Mutating a minibinder against a PPOX class F420-dependent oxidoreductase

The starting design, a 78-residue minibinder, laid its third helix across the strands of the target, a PPOX class F420-dependent oxidoreductase from the Terrabacteria group. Its first helix rested against a neighbouring loop, and its acidic tail reached toward several target arginines. All structures here were computed, and every binding outcome is a prediction from a modelled interface rather than a measurement.

Target sequence: MSNTIPETYRDLLDGAVVVTLVTLMPDNQPQATPVWASYDGTHIWVNTAKGRQKYKNMMERPKVTVLAVDPKNPYRYLEIRGEVQEVNEEQGLEHINSLSELYRGEPDYYRRNEAMRGKETRVVFKIKPTNVNASG

Starting binder: MSKLEKFFEKFIDVFNEGKLSDEQLEDLLEQARELIKEATENGDYTTAAMVISYTANVLAAQGGEPYFNFDDDDDDFF

The two are predicted to dock like this:
Amino acid sequence: MSNTIPETYRDLLDGAVVVTLVTLMPDNQPQATPVWASYDGTHIWVNTAKGRQKYKNMMERPKVTVLAVDPKNPYRYLEIRGEVQEVNEEQGLEHINSLSELYRGEPDYYRRNEAMRGKETRVVFKIKPTNVNASG
Amino acid sequence: MSKLEKFFEKFIDVFNEGKLSDEQLEDLLEQARELIKEATENGDYTTAAMVISYTANVLAAQGGEPYFNFDDDDDDFF
């Protein structure tokens, strides 16, 4: 078991691959949702709005799993067990815009969601991998 | 062949050859929902997470952003 992302699997974190984020509900029931993600070589960054269920889950129970499946070969995947190491509100807007550019080619996330501009607070959760399993 | 393997095999070939029809897309979503529900009920959260990730990427490739908010979990994906 390793906490290092293998170089041959970096494409599943560096590219526009939608991943599953698994967080724990108050009763420890896993909650699994699709999210955009980025990776800086140390932490996996996910972005959510304050008050969402995954936000509350991670604030109280920082152990998470990130699972990334290769969309061209679903037998090839990364399972990353990790722990939230930083919660960063100040980087929230810049980061969701960077994800929007990576995934949609649109550097202004709220251009396609004008009703929500200024109506929510975006927060970055920086996740440290603690156990990495690569399959495929 | 497992249900998960059958799901992947059915949709990987269709996806790689072109855009899914509306009927094929609805079939994909129905099977994905069933698999996720069954996996979750059995405590197989790895299988559930795999189906979620794969399905989300297929929908994105179909221009499916109106079907899912991949940056926002409002907790209704399945």

Each round placed mutations in the binder and compared the result with the reference, the best design up to that point.

1. Glu9→Ile, Ala49→Leu and Asp71→Ser came first. Glu9 had hydrogen-bonded to target Tyr75, Ala49 had nestled against target Thr20 and Leu67, and Asp71 had engaged target Trp36, Tyr109 and Arg122. The predicted effect was strongly negative, with no reliable pose. Leucine may have crowded the alanine's niche, though lost polar bonds could also have mattered.

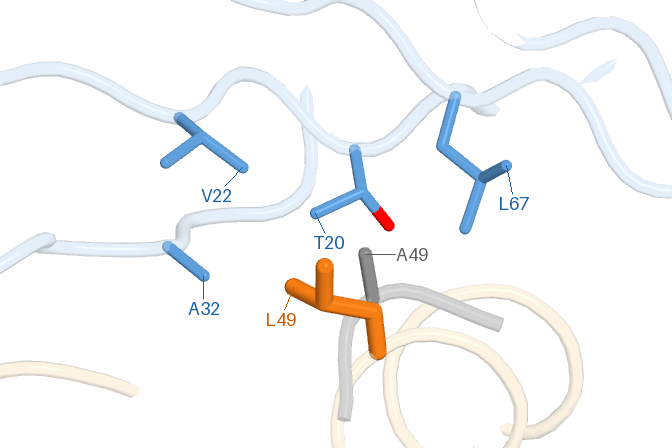
Ala49→Leu near target Thr20 and Leu67, with the old side chain gray, the new one orange and target residues blue. Here and below, any dashes link polar atoms that lie close in one sampled model; a bond that most other predictions lack is treated as absent in the text.

2. Ala56→Leu was paired with Asp73→Trp. The alanine had touched target Val18, and the aspartate had formed a salt bridge with target Arg52. The variant came out far behind in the prediction and could not be placed with confidence. Both mutations added bulk, which perhaps had nowhere to go.

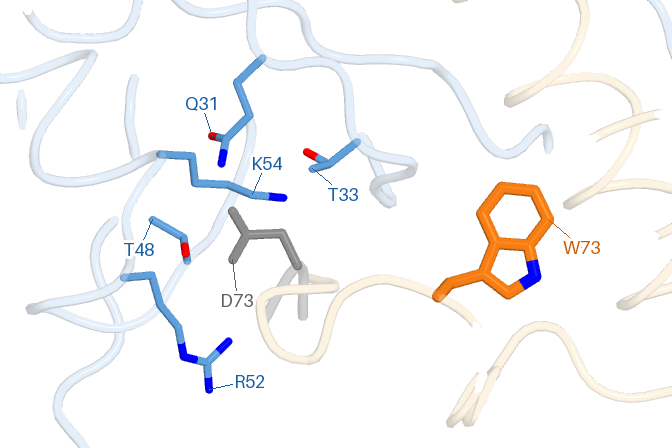
Asp73→Trp, laid onto the earlier pose, near target Gln31, Arg52 and Lys54.

3. Phe8→Leu shrank a side chain lying against target Pro74 and Tyr75, while Asp73→Glu lengthened the partner of target Arg52. The modelled interface deteriorated. The binder shifted, Leu8 reached only Pro74, and Glu73 found no lasting partner. Keeping the charge was apparently not enough to keep the salt bridge.

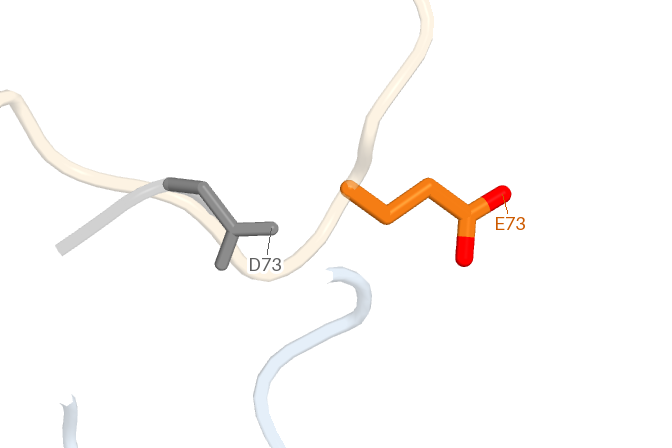
Asp73→Glu, with the old binder laid onto the new pose and no target residue close enough to draw.

4. Next came Glu5→Asp, Ile12→Asn and Phe70→Tyr. Glu5 had grazed target Tyr75 and Ile12 had leaned on target Pro74; Phe70 had touched target Val18 and Pro34 and made backbone bonds with Val35 and Trp36. The set was predicted to destabilize the complex. In a shifted pose, Asp5 bonded to Tyr75, Asn12 only skimmed the loop, and Tyr70 bonded to the target backbone at Ala32 and Thr33. These new bonds probably did not repay the lost packing and backbone pairing.

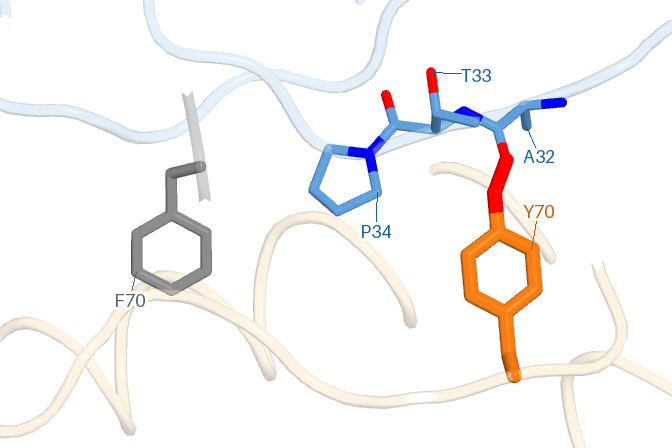
Phe70→Tyr near target Ala32, Thr33 and Pro34, with the old binder laid onto the new pose.

5. This round combined Tyr54→Leu, Asp71→Ser and Asp73→Gly. Tyr54 had covered target Val69, Pro71 and Pro74, and the aspartates had paired with target Arg122 and Arg52, respectively. The predicted effect was negative. Leu54 no longer reached Pro71, and both altered tail positions let go, so reduced coverage and lost charge pairing were both plausible causes.

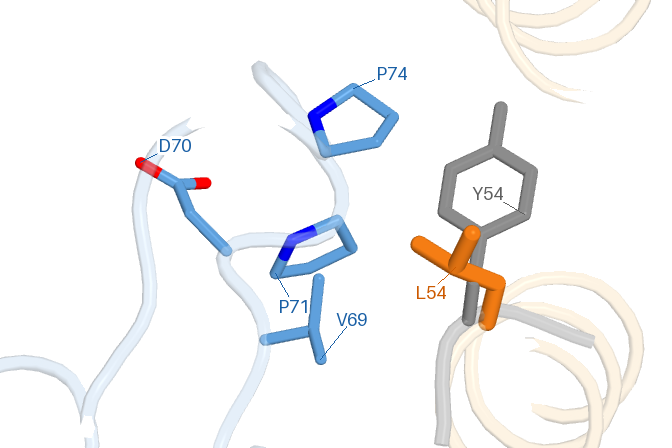
Tyr54→Leu beside target Val69, Pro71 and Pro74.

6. Asp27→Glu changed a residue away from the interface. Alongside it, Ser53→Gln replaced one tucked against target Val19 and Val69, with hydrogen bonds to Val18, Thr20 and Val69. The modelled interface deteriorated sharply, leaving no trustworthy pose. The likelier cause was glutamine, a long side chain in a closely enclosed spot.

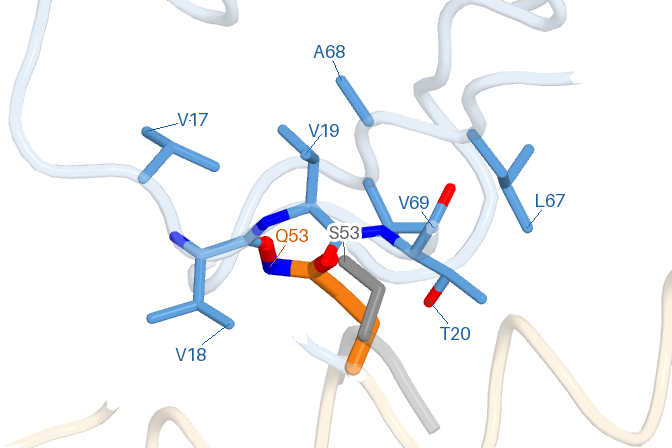
Ser53→Gln among target Val18, Val19, Thr20 and Val69.

7. Tyr54→Leu and Phe70→Tyr returned, joined by Asp72→Lys. The old rings had lain against the target's Val69 and Pro34 patches, and Asp72 had formed a salt bridge with target Arg52. This variant fell behind in the prediction. The pose moved, Leu54 again missed Pro71, Tyr70 settled at target Ala32, and Lys72 made no stable contact. A positive charge presumably suited the arginine's neighbourhood poorly.

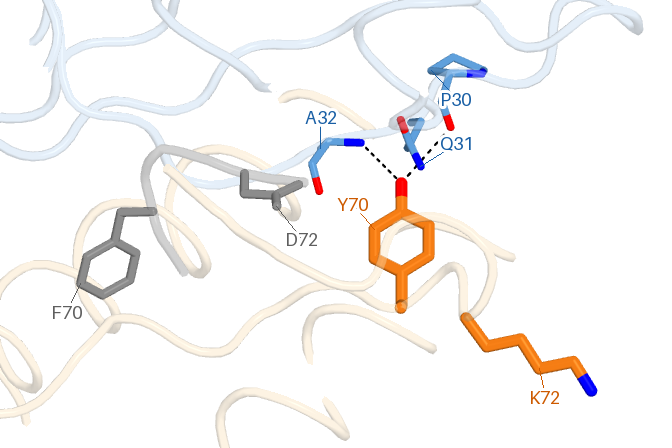
Phe70→Tyr and Asp72→Lys with target Pro30, Gln31 and Ala32, the old binder laid onto the new pose.

8. Phe8→Val came with Ile52→Thr. Phe8 had rested on target Pro74 and Tyr75, and Ile52 on target Thr20, Ala32 and Pro34. The pair was predicted to destabilize the complex severely, and its placement was uncertain. Trimming hydrophobic surface at separate patches may have left too little to hold the helices down.

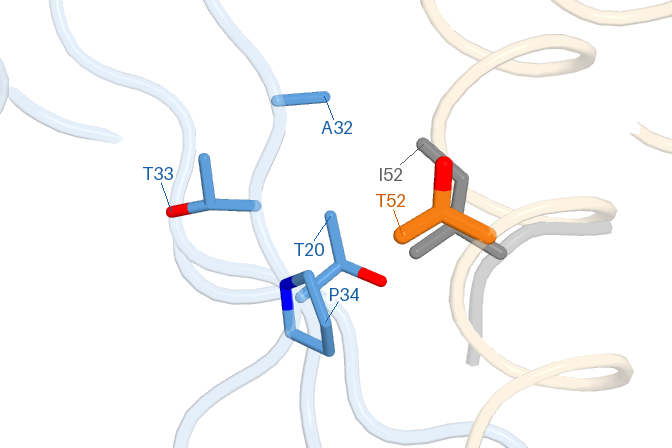
Ile52→Thr near target Thr20, Ala32 and Pro34.

9. Glu5→Tyr, Ile12→Phe and Asn16→Gln all enlarged residues on the first helix. Ile12 had contacted target Pro74, while Glu5 and Asn16 had just brushed target Tyr75 and Lys72. The prediction put the variant far behind, without a dependable pose. This helix face may have been too near the target loop to take the extra bulk.

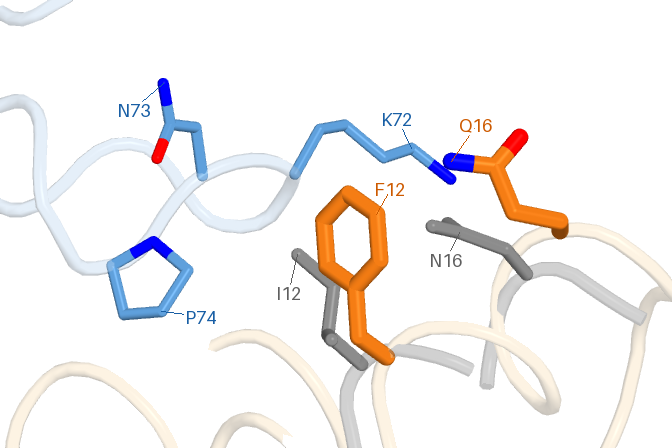
Ile12→Phe and Asn16→Gln beside target Lys72, Asn73 and Pro74.

10. Ala56→Leu was now combined with Asn57→Leu and Phe77→Gly. Ala56 had touched target Val18, and Phe77 target Pro34. Asn57 had fitted among target Val17, Val18 and Pro71, bonding to the Val18 backbone. A large negative effect was predicted, and no convincing pose emerged. Leucine cannot make that side-chain bond, and crowding at position 56 was again a suspect.

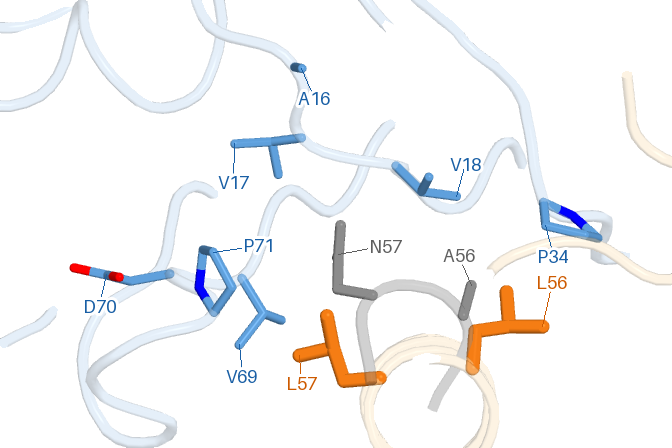
Asn57→Leu and Ala56→Leu near target Val17, Val18, Pro34 and Pro71.

11. Phe8→Arg put a charge where a ring had met target Pro74 and Tyr75. Tyr45→Phe removed the hydroxyl from a residue that had bonded to target Gln29 and touched Pro30. The modelled interface deteriorated greatly, and the binding position was unresolved. Arginine was probably a poor substitute against those rings, though the hydroxyl's share could not be separated.

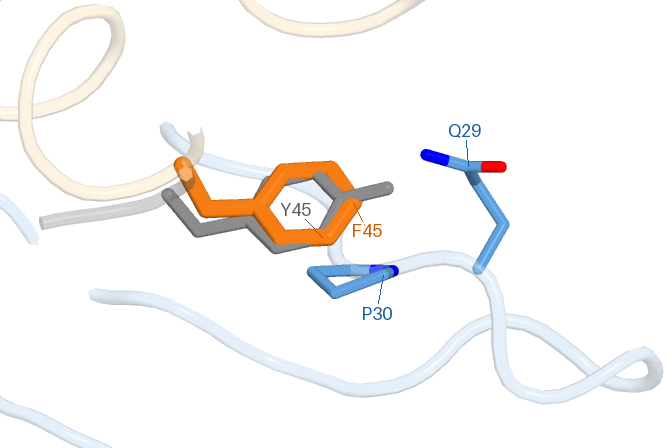
Tyr45→Phe beside target Gln29 and Pro30.

12. Phe8→Val, Tyr45→Leu and Asn57→Asp altered the residues facing target Pro74, Pro30 and Val18, respectively. Together they were predicted to be highly destabilizing, and gave no credible pose. Both aromatic rings were gone, and aspartate likely sat badly among valines, being charged and unable to donate a side-chain hydrogen bond.

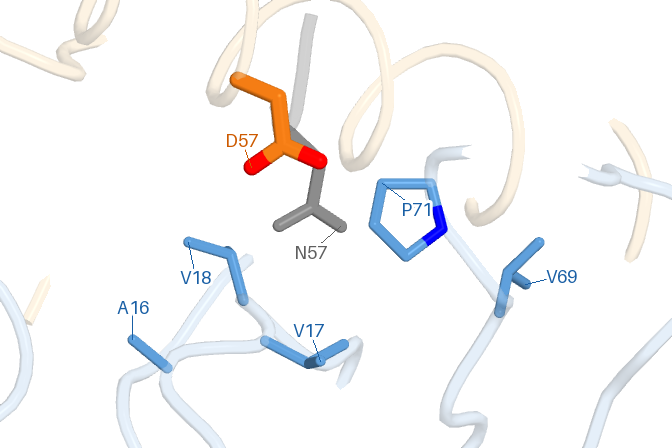
Asn57→Asp near target Val17, Val18 and Pro71.

13. Ile12→Val shortened a residue touching target Pro74, and Phe78→Ile changed the last residue, which had no regular partner. The predicted effect was strongly positive, and this design became the reference. Val12 still met Pro74 and Ile78 remained free, while some contacts elsewhere lapsed, including binder Glu9's bond to target Tyr75. The contacts did not explain the gain.

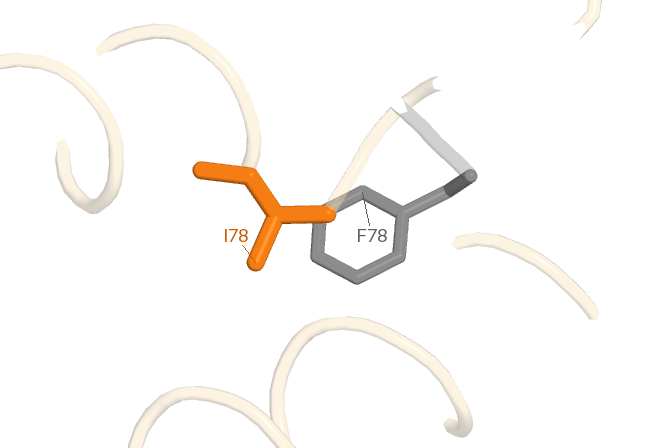
Phe78→Ile, with the old binder laid onto the new pose and no target residue within drawing range.

14. Glu5→Leu, Asn57→Gln and Asp72→Ser followed. In the new reference, Glu5 lay against target Tyr75, Asn57 still bonded to the target's Val18 backbone, and Asp72 was unengaged. The variant came out far behind in the prediction, with its pose in doubt. Glutamine retained the amide but may have been too long to position it.

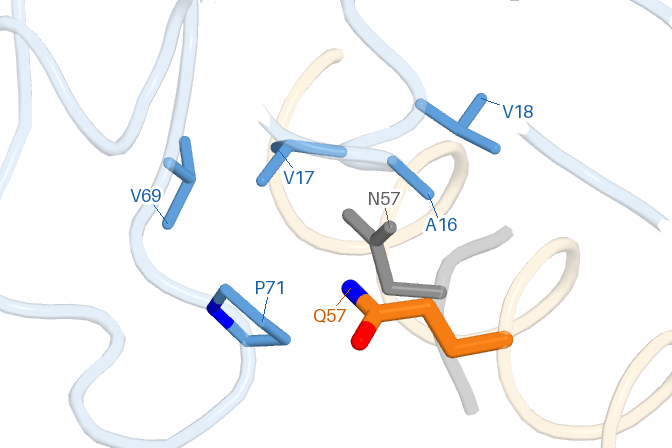
Asn57→Gln near target Val17, Val18 and Pro71.

15. Asn16→Asp and Phe70→Lys accompanied Ala56→Leu. Asn16 had by now bonded to the backbone of target Lys72, Phe70 had come free, and Ala56 still touched target Val18. The modelled interface deteriorated steeply and yielded no secure pose. Every round containing Leu56 had ended this way, suggesting limited room there, although it was never tested alone.

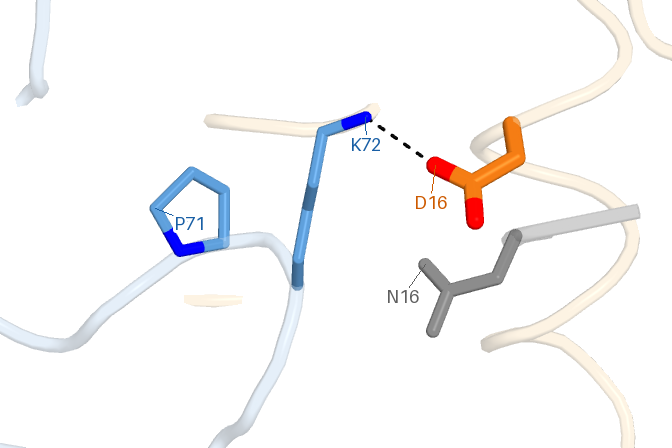
Asn16→Asp beside target Pro71 and Lys72.

16. Glu30→Lys, Ala60→Met and Phe77→Glu changed residues that had no persistent target contact in the reference. The predicted effect was positive, and the variant took over as the reference. Met60 reached target Trp36 and Tyr103, Glu77 bonded through its backbone to target Arg52, and Lys30 stayed clear. Flexible, nonpolar methionine plausibly suited this aromatic patch, but its contribution was not isolated.

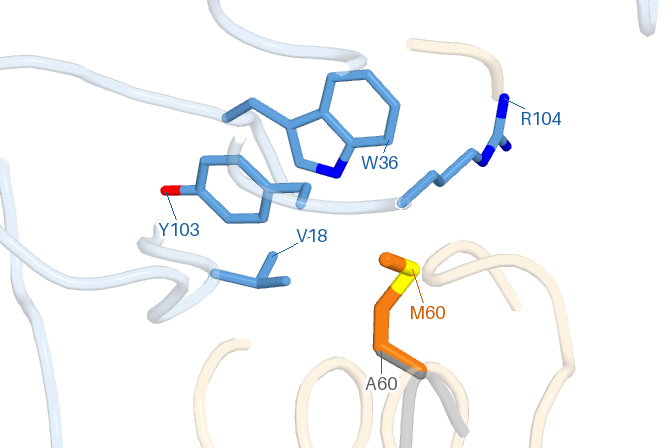
Ala60→Met near target Val18, Trp36, Tyr103 and Arg104.

17. Ser53→Ala and Asp74→Ser removed groups that had bonded to the target backbone, Ser53 at Val18 and Val69, and Asp74 at Gln53. The prediction was essentially unchanged, so the reference stayed. Ala53 kept its backbone bond to target Thr20 and its contact with Val69, while Ser74 disengaged. Taken with the glutamine variant, this suggested that small size mattered more at position 53 than the hydroxyl.

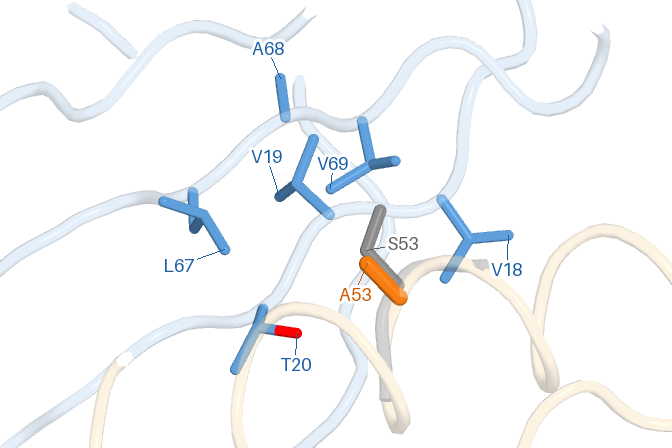
Ser53→Ala among target Val18, Val19, Thr20 and Val69.

The best design overall came from round 16 and carried Ile12→Val, Glu30→Lys, Ala60→Met, Phe77→Glu and Phe78→Ile. It came out far ahead of the start in the prediction, with a confidently modelled interface.

Final binder: MSKLEKFFEKFVDVFNEGKLSDEQLEDLLKQARELIKEATENGDYTTAAMVISYTANVLMAQGGEPYFNFDDDDDDEI

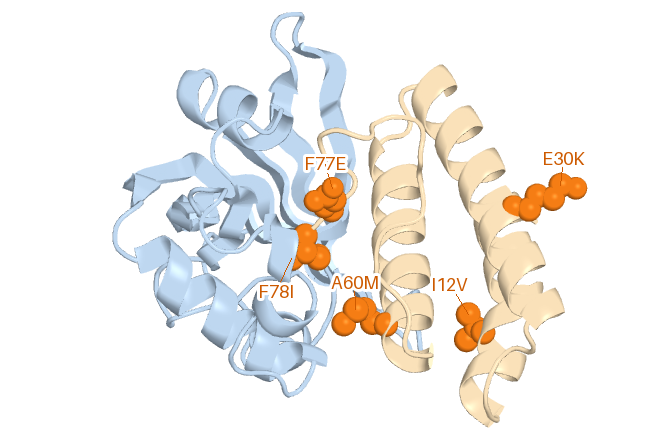
The final complex, with the target pale blue, the binder pale orange and side chains that differ from the start as orange spheres.

What the predictions favored for this target was a closely fitted third helix, although grouped mutations made each preference an inference. That meant small side chains at binder positions 49, 53 and 56, over target Thr20, Leu67 and Val18. It also meant hydrophobic Met50 and Ile52, aromatic Tyr45 and Tyr54, and the short amide of Asn57 at the target's Val18 backbone. Met60 extended the contact to target Trp36 and Tyr103.

On the first helix, the predictions favored aromatic Phe8 and compact Val12 at target Pro74, with Asn16 at target Lys72. The tail's contacts varied between models, but in the final one binder Glu65 and Asp75 paired with target Arg104 and Lys54, and Ile78 lay against target Val35 and Trp36. They argued against adding bulk at the snug positions, replacing Asn57, giving up the aromatic rings on the helices, or stripping the tail of negative charge.